# Nanobody mutations against an archease domain-containing protein

A phenylalanine, flanked by an isoleucine and a glycine on a beta strand, marks this site on an archease domain-containing protein from Euryarchaeota. The binder is a 120-residue nanobody. All structures here are predicted, and every verdict on binding is computed from them rather than measured.

Target sequence: MSFEERDHTADILMHIRADGPAGLFADAGHALMKIMYKGTAKPLQEITITAAGPTLDHLLHVFLSDLLFESEVRNLVFCEFEFIFGEGEVTAILRGEPFNPSVHGGGAEVKGISWHGLFIKSEQDGLTCDILFDV

Starting nanobody: QVQLVESGGGLVQAGGSLRLSCAASGFTVSDYEMAWYRQAPGKQRELVAAILPSGSTYYADFVKGRFTISRGNAKNTVYLQMNSLSVEDTAVYYCATNEFTEDLRPKLYWGQGTQVTVSS

The predicted pose of the binder on its target:
């Protein structure tokens, strides 16, 4: 009697805690970059992206999905995140540098950000969120 | 009580310049995200420029290079220097700041706006 069902998916659950929405989004962005890349990056280049959505939960998911896409398409590793919150949208100021295999290589390929269980909670003057990254 | 009062708008020829001011009271401008928005007739309000507590600035793609946002912390005032104006810049310009409500949505505080009209 021997059987084994191997789930090759090594999805990563990150627990994020921050004092407010800007900090929560920044920590989530840092978490994604830490999964995708190793090492550290310098804030040598700047781009902006804008996410739209009806709730802060939706905005966070769209932001992370766009961050993943832009990091891969532009071959940039981001290290600084600032946010401008409007009504139903957020503009992210992203700073980083070109990917360098010697410094940033060896991270995981992220396929996407799961909607499953993505809910921002307000707790004792702080915010928490669990984010599931599909790798 | 939070109050934002815009000034400095007016009629200007294309290629000209204007400097908008936003006098704030009830809070310290350097502690908050401060932004300029504009709204042309029949169009949605759009973000023009922002300055963050860190001093970092943001400019929408359509105005980058022509406009400069700044703040005078001693006067609790935010400025928008507008150069090389075109007819497409004609709009009411609003100063805004935000805070988050208990349902985690930003609540924007607006001034009354100042009209900028660019003639060809």
């Amino acid at each position: 009697m021997s059987f084994e069902e191997r789930d090759h998916t090594a999805d990563i659950l990150m627990h994020i805690r921050a004092d407010g929405p800007a900090g929560l989004f920044a920590d989530a962005g840092h978490a994604l970059m830490k999964i995708m890349y190793k090492g550290t990056a310098k804030p040598l280049q700047e781009i902006t992206i804008t996410a739209a959505g009806p709730t802060l939960d939706h905005l966070l998911h769209v932001f992370l999905s766009d961050l993943l896409f832009e990091s891969e398409v532009r071959n940039l590793v981001f290290c600084e995140f600032e946010f401008i919150f409007g009504e139903g949208e957020v503009t992210a100021i992203l700073r980083g540098e070109p990917f360098n295999p010697s410094v940033h290589g060896g991270g995981a390929e992220v396929k996407g950000i799961s909607w499953h269980g993505l809910f921002i909670k307000s707790e004792q003057d702080g915010l928490t969120c669990d984010i599931l990254f599909d790798v | 009580q939070v109050q934002l009062v815009e000034s400095g708008g007016g009629l200007v020829q294309a290629g000209g310049s204007l400097r908008l001011s936003c006098a704030a009271s009830g809070f310290t401008v350097s502690d908050y995200e401060m932004a300029w928005y504009r709204q042309a007739p029949g169009k949605q309000r759009e973000l023009v420029a922002a300055i963050l507590p860190s001093g970092s600035t943001y400019y929408a793609d359509f105005v980058k290079g022509r406009f400069t946002i700044s703040r005078g912390n001693a006067k609790n005032t935010v400025y928008l220097q507008m150069n090389s104006l075109s007819v497409e810049d004609t709009a009411v310009y609003y100063c805004a700041t935000n805070e988050f409500t208990e349902d985690l949505r930003p609540k924007l505080y607006w001034g009354q706006g100042t009209q900028v009209t660019v003639s060809s």

Numbering runs sequentially along each chain and follows no antibody scheme. The nanobody's binding loops, CDR1 to CDR3, gather around target residues Glu82 to Glu87, and its framework Arg45 forms a salt bridge with Glu87. Each mutant is made from and compared with the incumbent, the best design so far.

1. E33W, in CDR1, ranks lower than the starting design. The binder's Glu33 rests against target Ile84, whereas the mutant cannot be placed reliably on the target. Tryptophan may be too bulky here.

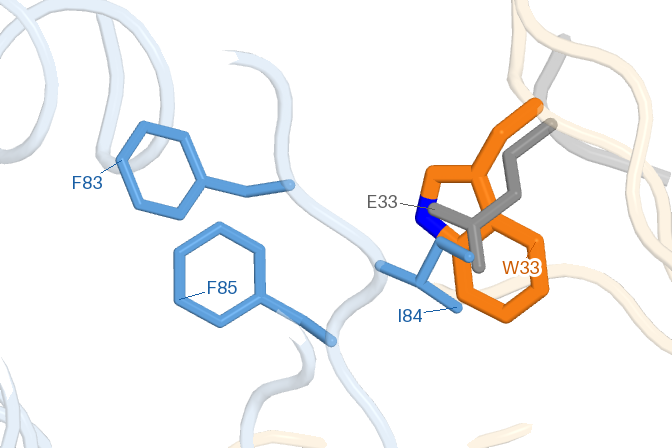
E33W near target Phe83, Ile84 and Phe85, with the old side chain gray, the new one orange and target residues blue. Dashes in these pictures mark polar contacts in a single prediction; the text goes by what most predictions agree on, which may be fewer bonds.

2. A50I, in CDR2, is strongly disfavored by the calculation. The binder's Ala50 meets target Ile84 with only a methyl group for a side chain. Isoleucine leaves the binding mode uncertain, perhaps because its branched chain needs more room.

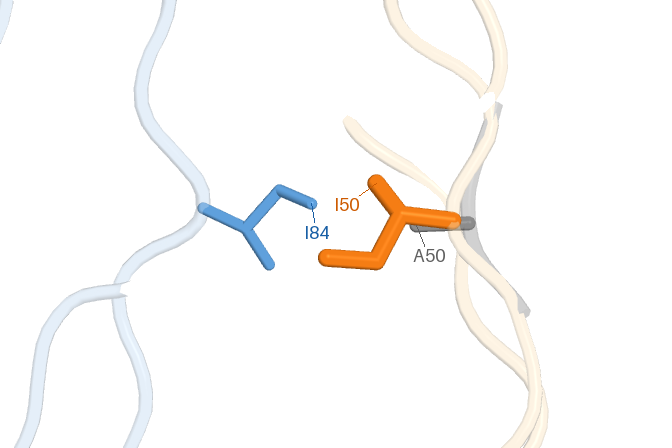
A50I overlaid on the incumbent's pose, beside target Ile84.

3. L108Q, in CDR3, is predicted to be very harmful. The binder's Leu108 lies against target Glu87, and glutamine yields no dependable complex. Glutamate has a nonpolar stem beneath its charged tip, which leucine may suit better than an amide does.

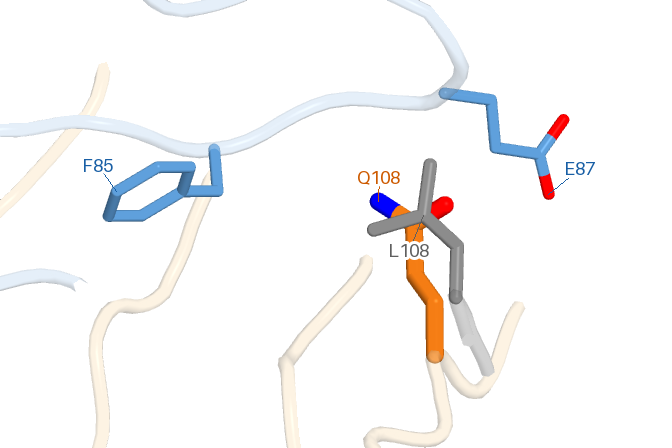
L108Q on the incumbent's pose, with target Phe85 and Glu87.

4. A50W ranks far lower. The largest side chain replaces the alanine touching target Ile84, and the nanobody's placement becomes unclear. As with isoleucine, crowding is the likely cause.

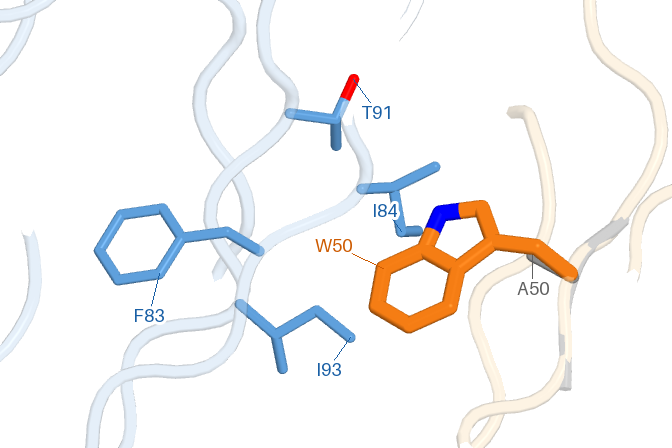
A50W on the incumbent's pose, with target Phe83, Ile84, Thr91 and Ile93.

5. F100A, in CDR3, is heavily disfavored. The binder's Phe100 spans target Pro21, in a helix, and Phe85, on the strand. The mutant has no trustworthy model, but alanine is presumably too short to bridge them.

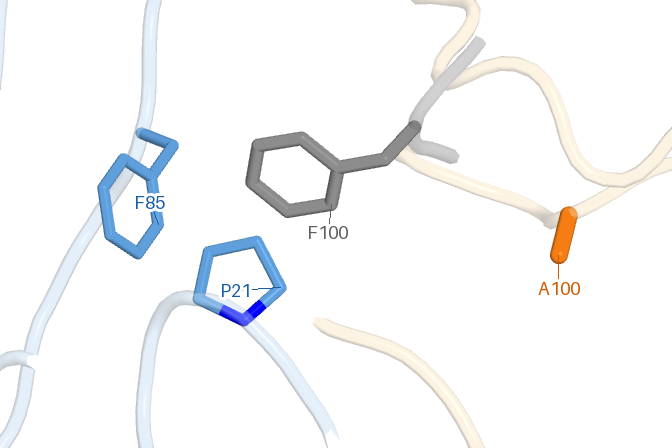
F100A on the incumbent's pose, with target Pro21 and Phe85.

6. With L108H, the design ranks much lower. Leucine's contact with target Glu87 gives way to an uncertain arrangement. Histidine, like glutamine, brings polar atoms to a position that seems to prefer hydrocarbon.

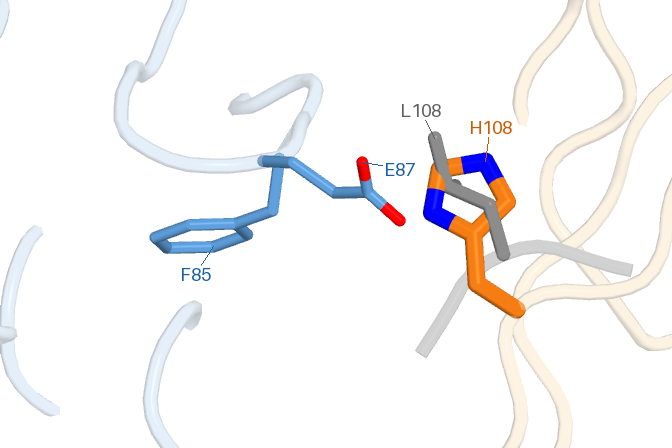
L108H on the incumbent's pose, with target Phe85 and Glu87.

7. Y58N, in CDR2, is predicted to do great harm. The binder's Tyr58 covers target strand residues Thr48, Ile84 and Thr91. Asparagine gives no reliable complex, probably because a short amide cannot replace a broad ring.

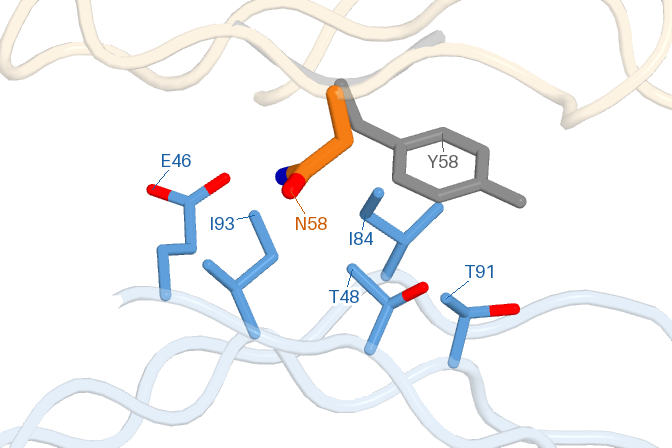
Y58N on the incumbent's pose, with target Glu46, Thr48, Ile84, Thr91 and Ile93.

8. Y58G falls far below the incumbent. Glycine removes the whole side chain that lay across target Thr48, Ile84 and Thr91, and the prediction settles on no firm placement. Lost ring packing would explain both substitutions here.

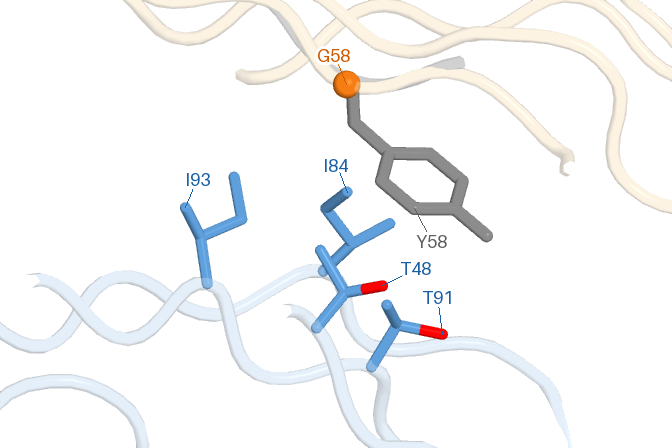
Y58G on the incumbent's pose, with target Thr48, Ile84, Thr91 and Ile93.

9. N98D, in CDR3, is sharply disfavored. The binder's Asn98 hydrogen-bonds to the backbone of target Phe85, while the mutant's contacts cannot be assigned. Aspartate has almost the same shape, so the cost may lie in burying its charge.

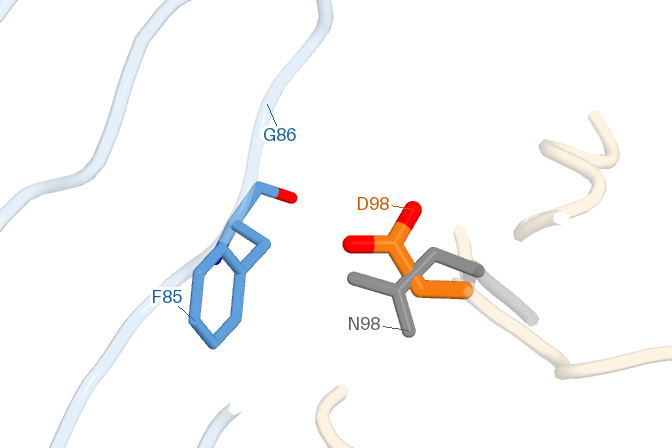
N98D on the incumbent's pose, with target Phe85 and Gly86.

10. For A50L, the calculation predicts severe harm. Alanine's fit against target Ile84 is again replaced by an unreliable model. Leucine branches farther from the backbone than isoleucine, which suggests that size is the problem wherever the branch falls.

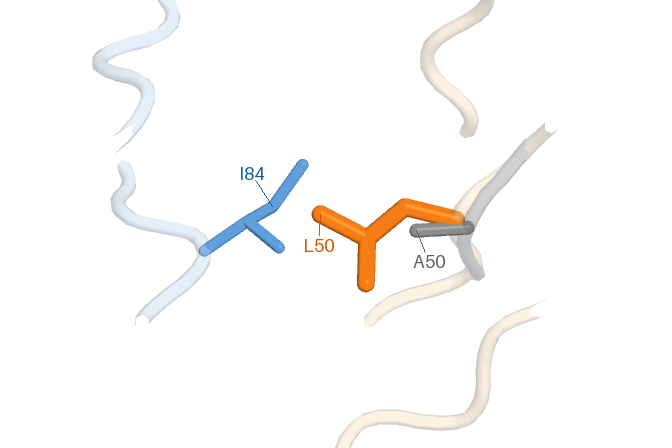
A50L on the incumbent's pose, beside target Ile84.

11. L104K, in CDR3, ranks far lower. The binder's Leu104 sits among target Leu56, Ile120 and Leu127. Lysine cannot be positioned with confidence, and this hydrophobic patch probably offers little to compensate for stripping water from its charge.

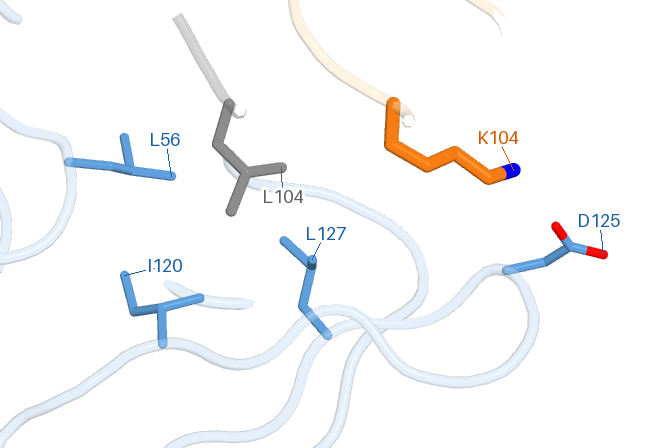
L104K on the incumbent's pose, with target Leu56, Ile120, Asp125 and Leu127.

12. N98L ranks far higher, and this mutant becomes the incumbent. Leucine trades asparagine's hydrogen bond to the target's Phe85 backbone for packing against that residue. Binder Glu33 now also presses on Phe85, and binder Leu52 reaches target Phe83 and Ile84, although binder Leu104 leaves target Leu56. Together with the aspartate result, this suggests that nonpolar contact is worth more here than a hydrogen bond.

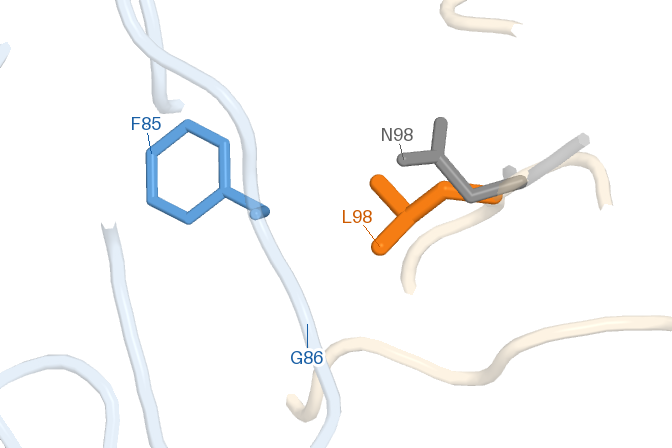
N98L beside target Phe85 and Gly86.

13. F100V, made on the N98L background, is strongly disfavored. Valine touches target Leu56 instead of Pro21 and Phe85. Binder Leu104 gains packing and a backbone hydrogen bond with Leu56, and binder Tyr58 reaches target Ile93. However, binder Leu52 loses target Phe83 and Ile84, and binder Ser56 loses its hydrogen bond to target Arg95. The new contacts apparently cannot make up for the ring and its hold on the interface.

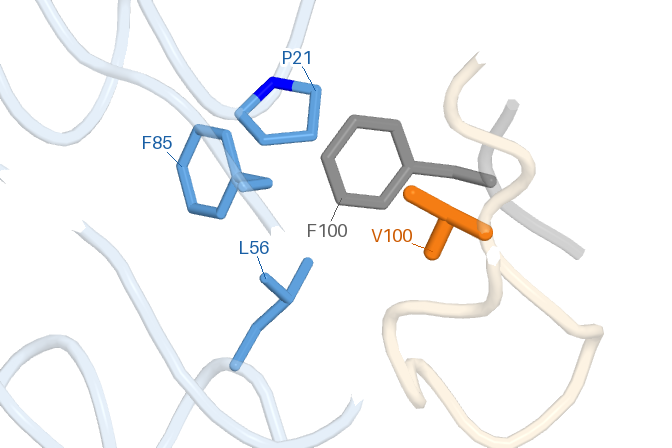
F100V with target Pro21, Leu56 and Phe85.

14. P106V, in CDR3, is predicted to be very harmful. The binder's Pro106 nestles against target Gly86, while valine leaves the complex poorly defined. Proline restricts the backbone and may hold this loop in shape.

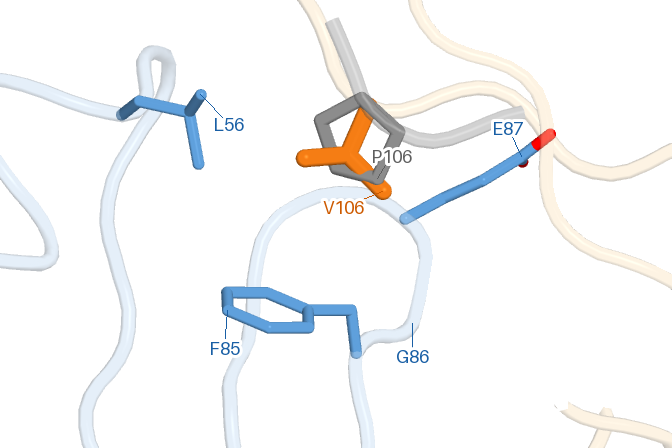
P106V with target Leu56, Phe85, Gly86 and Glu87.

15. E33Q is predicted to be helpful and joins N98L in the incumbent. Like the glutamate it replaces, glutamine lies against target Ile84 and Phe85 and hydrogen-bonds to the Phe85 backbone, so the contacts do not explain the gain. A neutral group of the same size may cost less to bury.

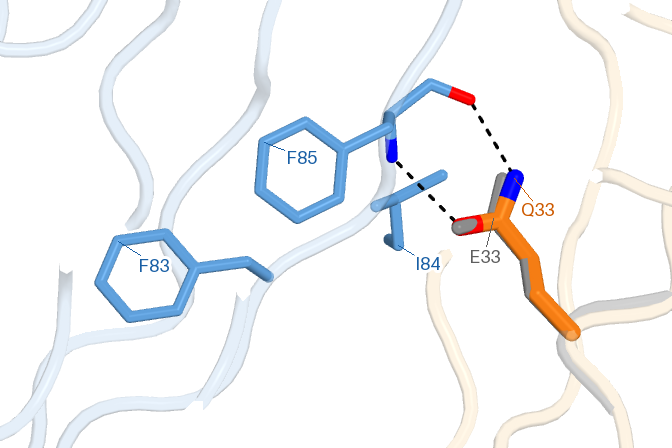
E33Q with target Phe83, Ile84 and Phe85.

16. P106H ranks much lower than the new incumbent. Histidine keeps contact with target Gly86 and adds a hydrogen bond to its backbone. Binder Leu104 gains target Ser122, while binder Leu108 gains Gly86 but loses a backbone hydrogen bond with target Glu87. These shifts hardly explain so large a drop, which may reflect lost rigidity.

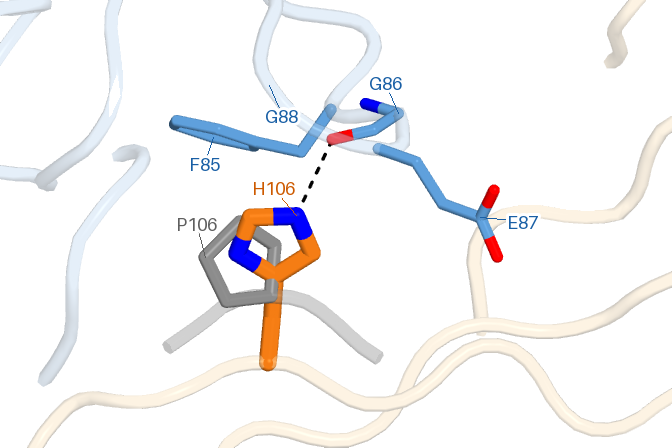
P106H with target Phe85, Gly86, Glu87 and Gly88.

17. L108V is predicted to be harmless, ranking about level, and is not carried forward. Valine still touches target Glu87, though without the backbone hydrogen bond. Target Gly86 now meets binder Leu98 instead of Pro106, and binder Phe100 reaches target Leu56. Set against glutamine and histidine on the starting design, this suggests that aliphatic character matters more than exact length.

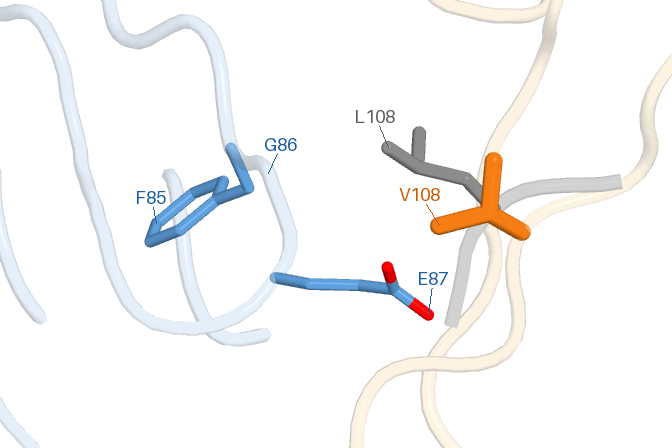
L108V with target Phe85, Gly86 and Glu87.

18. P106R is disfavored by the calculation. Arginine replaces proline's packing against target Gly86 with hydrogen bonds to the backbones of Gly86 and Glu87. Binder Leu98 gains target Gly86 and binder Phe100 gains target Leu56, while binder Leu108 loses its hydrogen bond with Glu87. The added bonds seem not to repay the loss of proline's shape and stiffness.

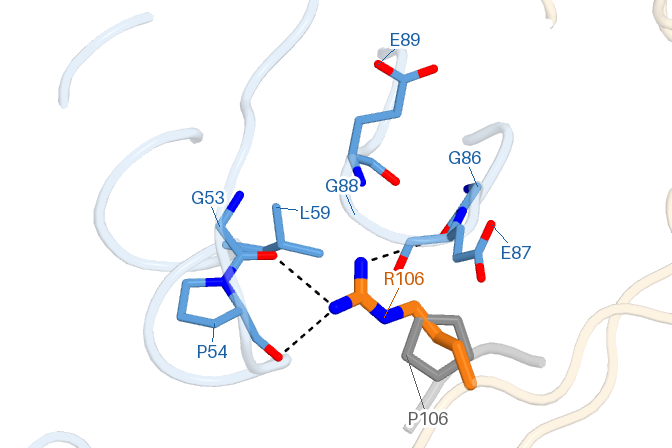
P106R with target Gly53, Pro54, Leu59 and Gly86 through Glu89.

The best design overall carries N98L and E33Q. It ranks far higher than the start, and its interface is predicted with confidence.

Final nanobody: QVQLVESGGGLVQAGGSLRLSCAASGFTVSDYQMAWYRQAPGKQRELVAAILPSGSTYYADFVKGRFTISRGNAKNTVYLQMNSLSVEDTAVYYCATLEFTEDLRPKLYWGQGTQVTVSS

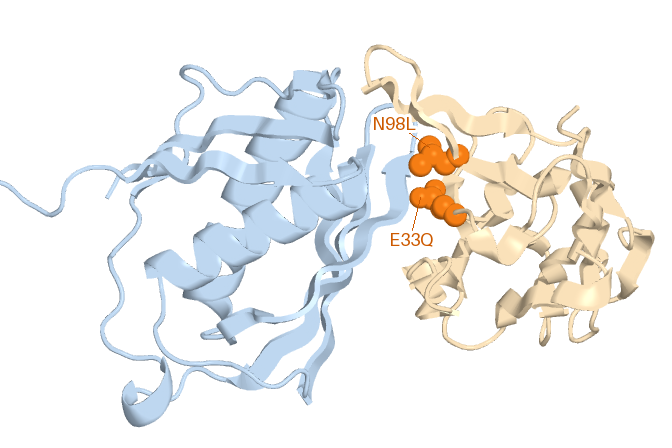
The final complex, with the target pale blue, the binder pale orange and its changed side chains, Gln33 and Leu98, as orange spheres.

The predictions favor a binder that covers target Ile84 and Phe85 with uncharged, closely fitting side chains. On the nanobody, that means glutamine at 33, a small alanine at 50, leucine at 98, and aromatic rings at Tyr58 and Phe100. Further along CDR3, they favor Leu104 against target Ile120 and Leu127, Pro106 against target Gly86, and leucine or valine at 108 beside target Glu87. In CDR2, Leu52 lies along the target strand, Ser54 and Ser56 hydrogen-bond to target Glu82, and Ser56 also reaches target Arg95, though no mutant tests these positions.

The calculation disfavors added bulk at binder positions 33 and 50, aspartate at 98, lysine at 104, polar side chains at 108, and loss of either aromatic ring or the proline, even when a replacement brings new hydrogen bonds.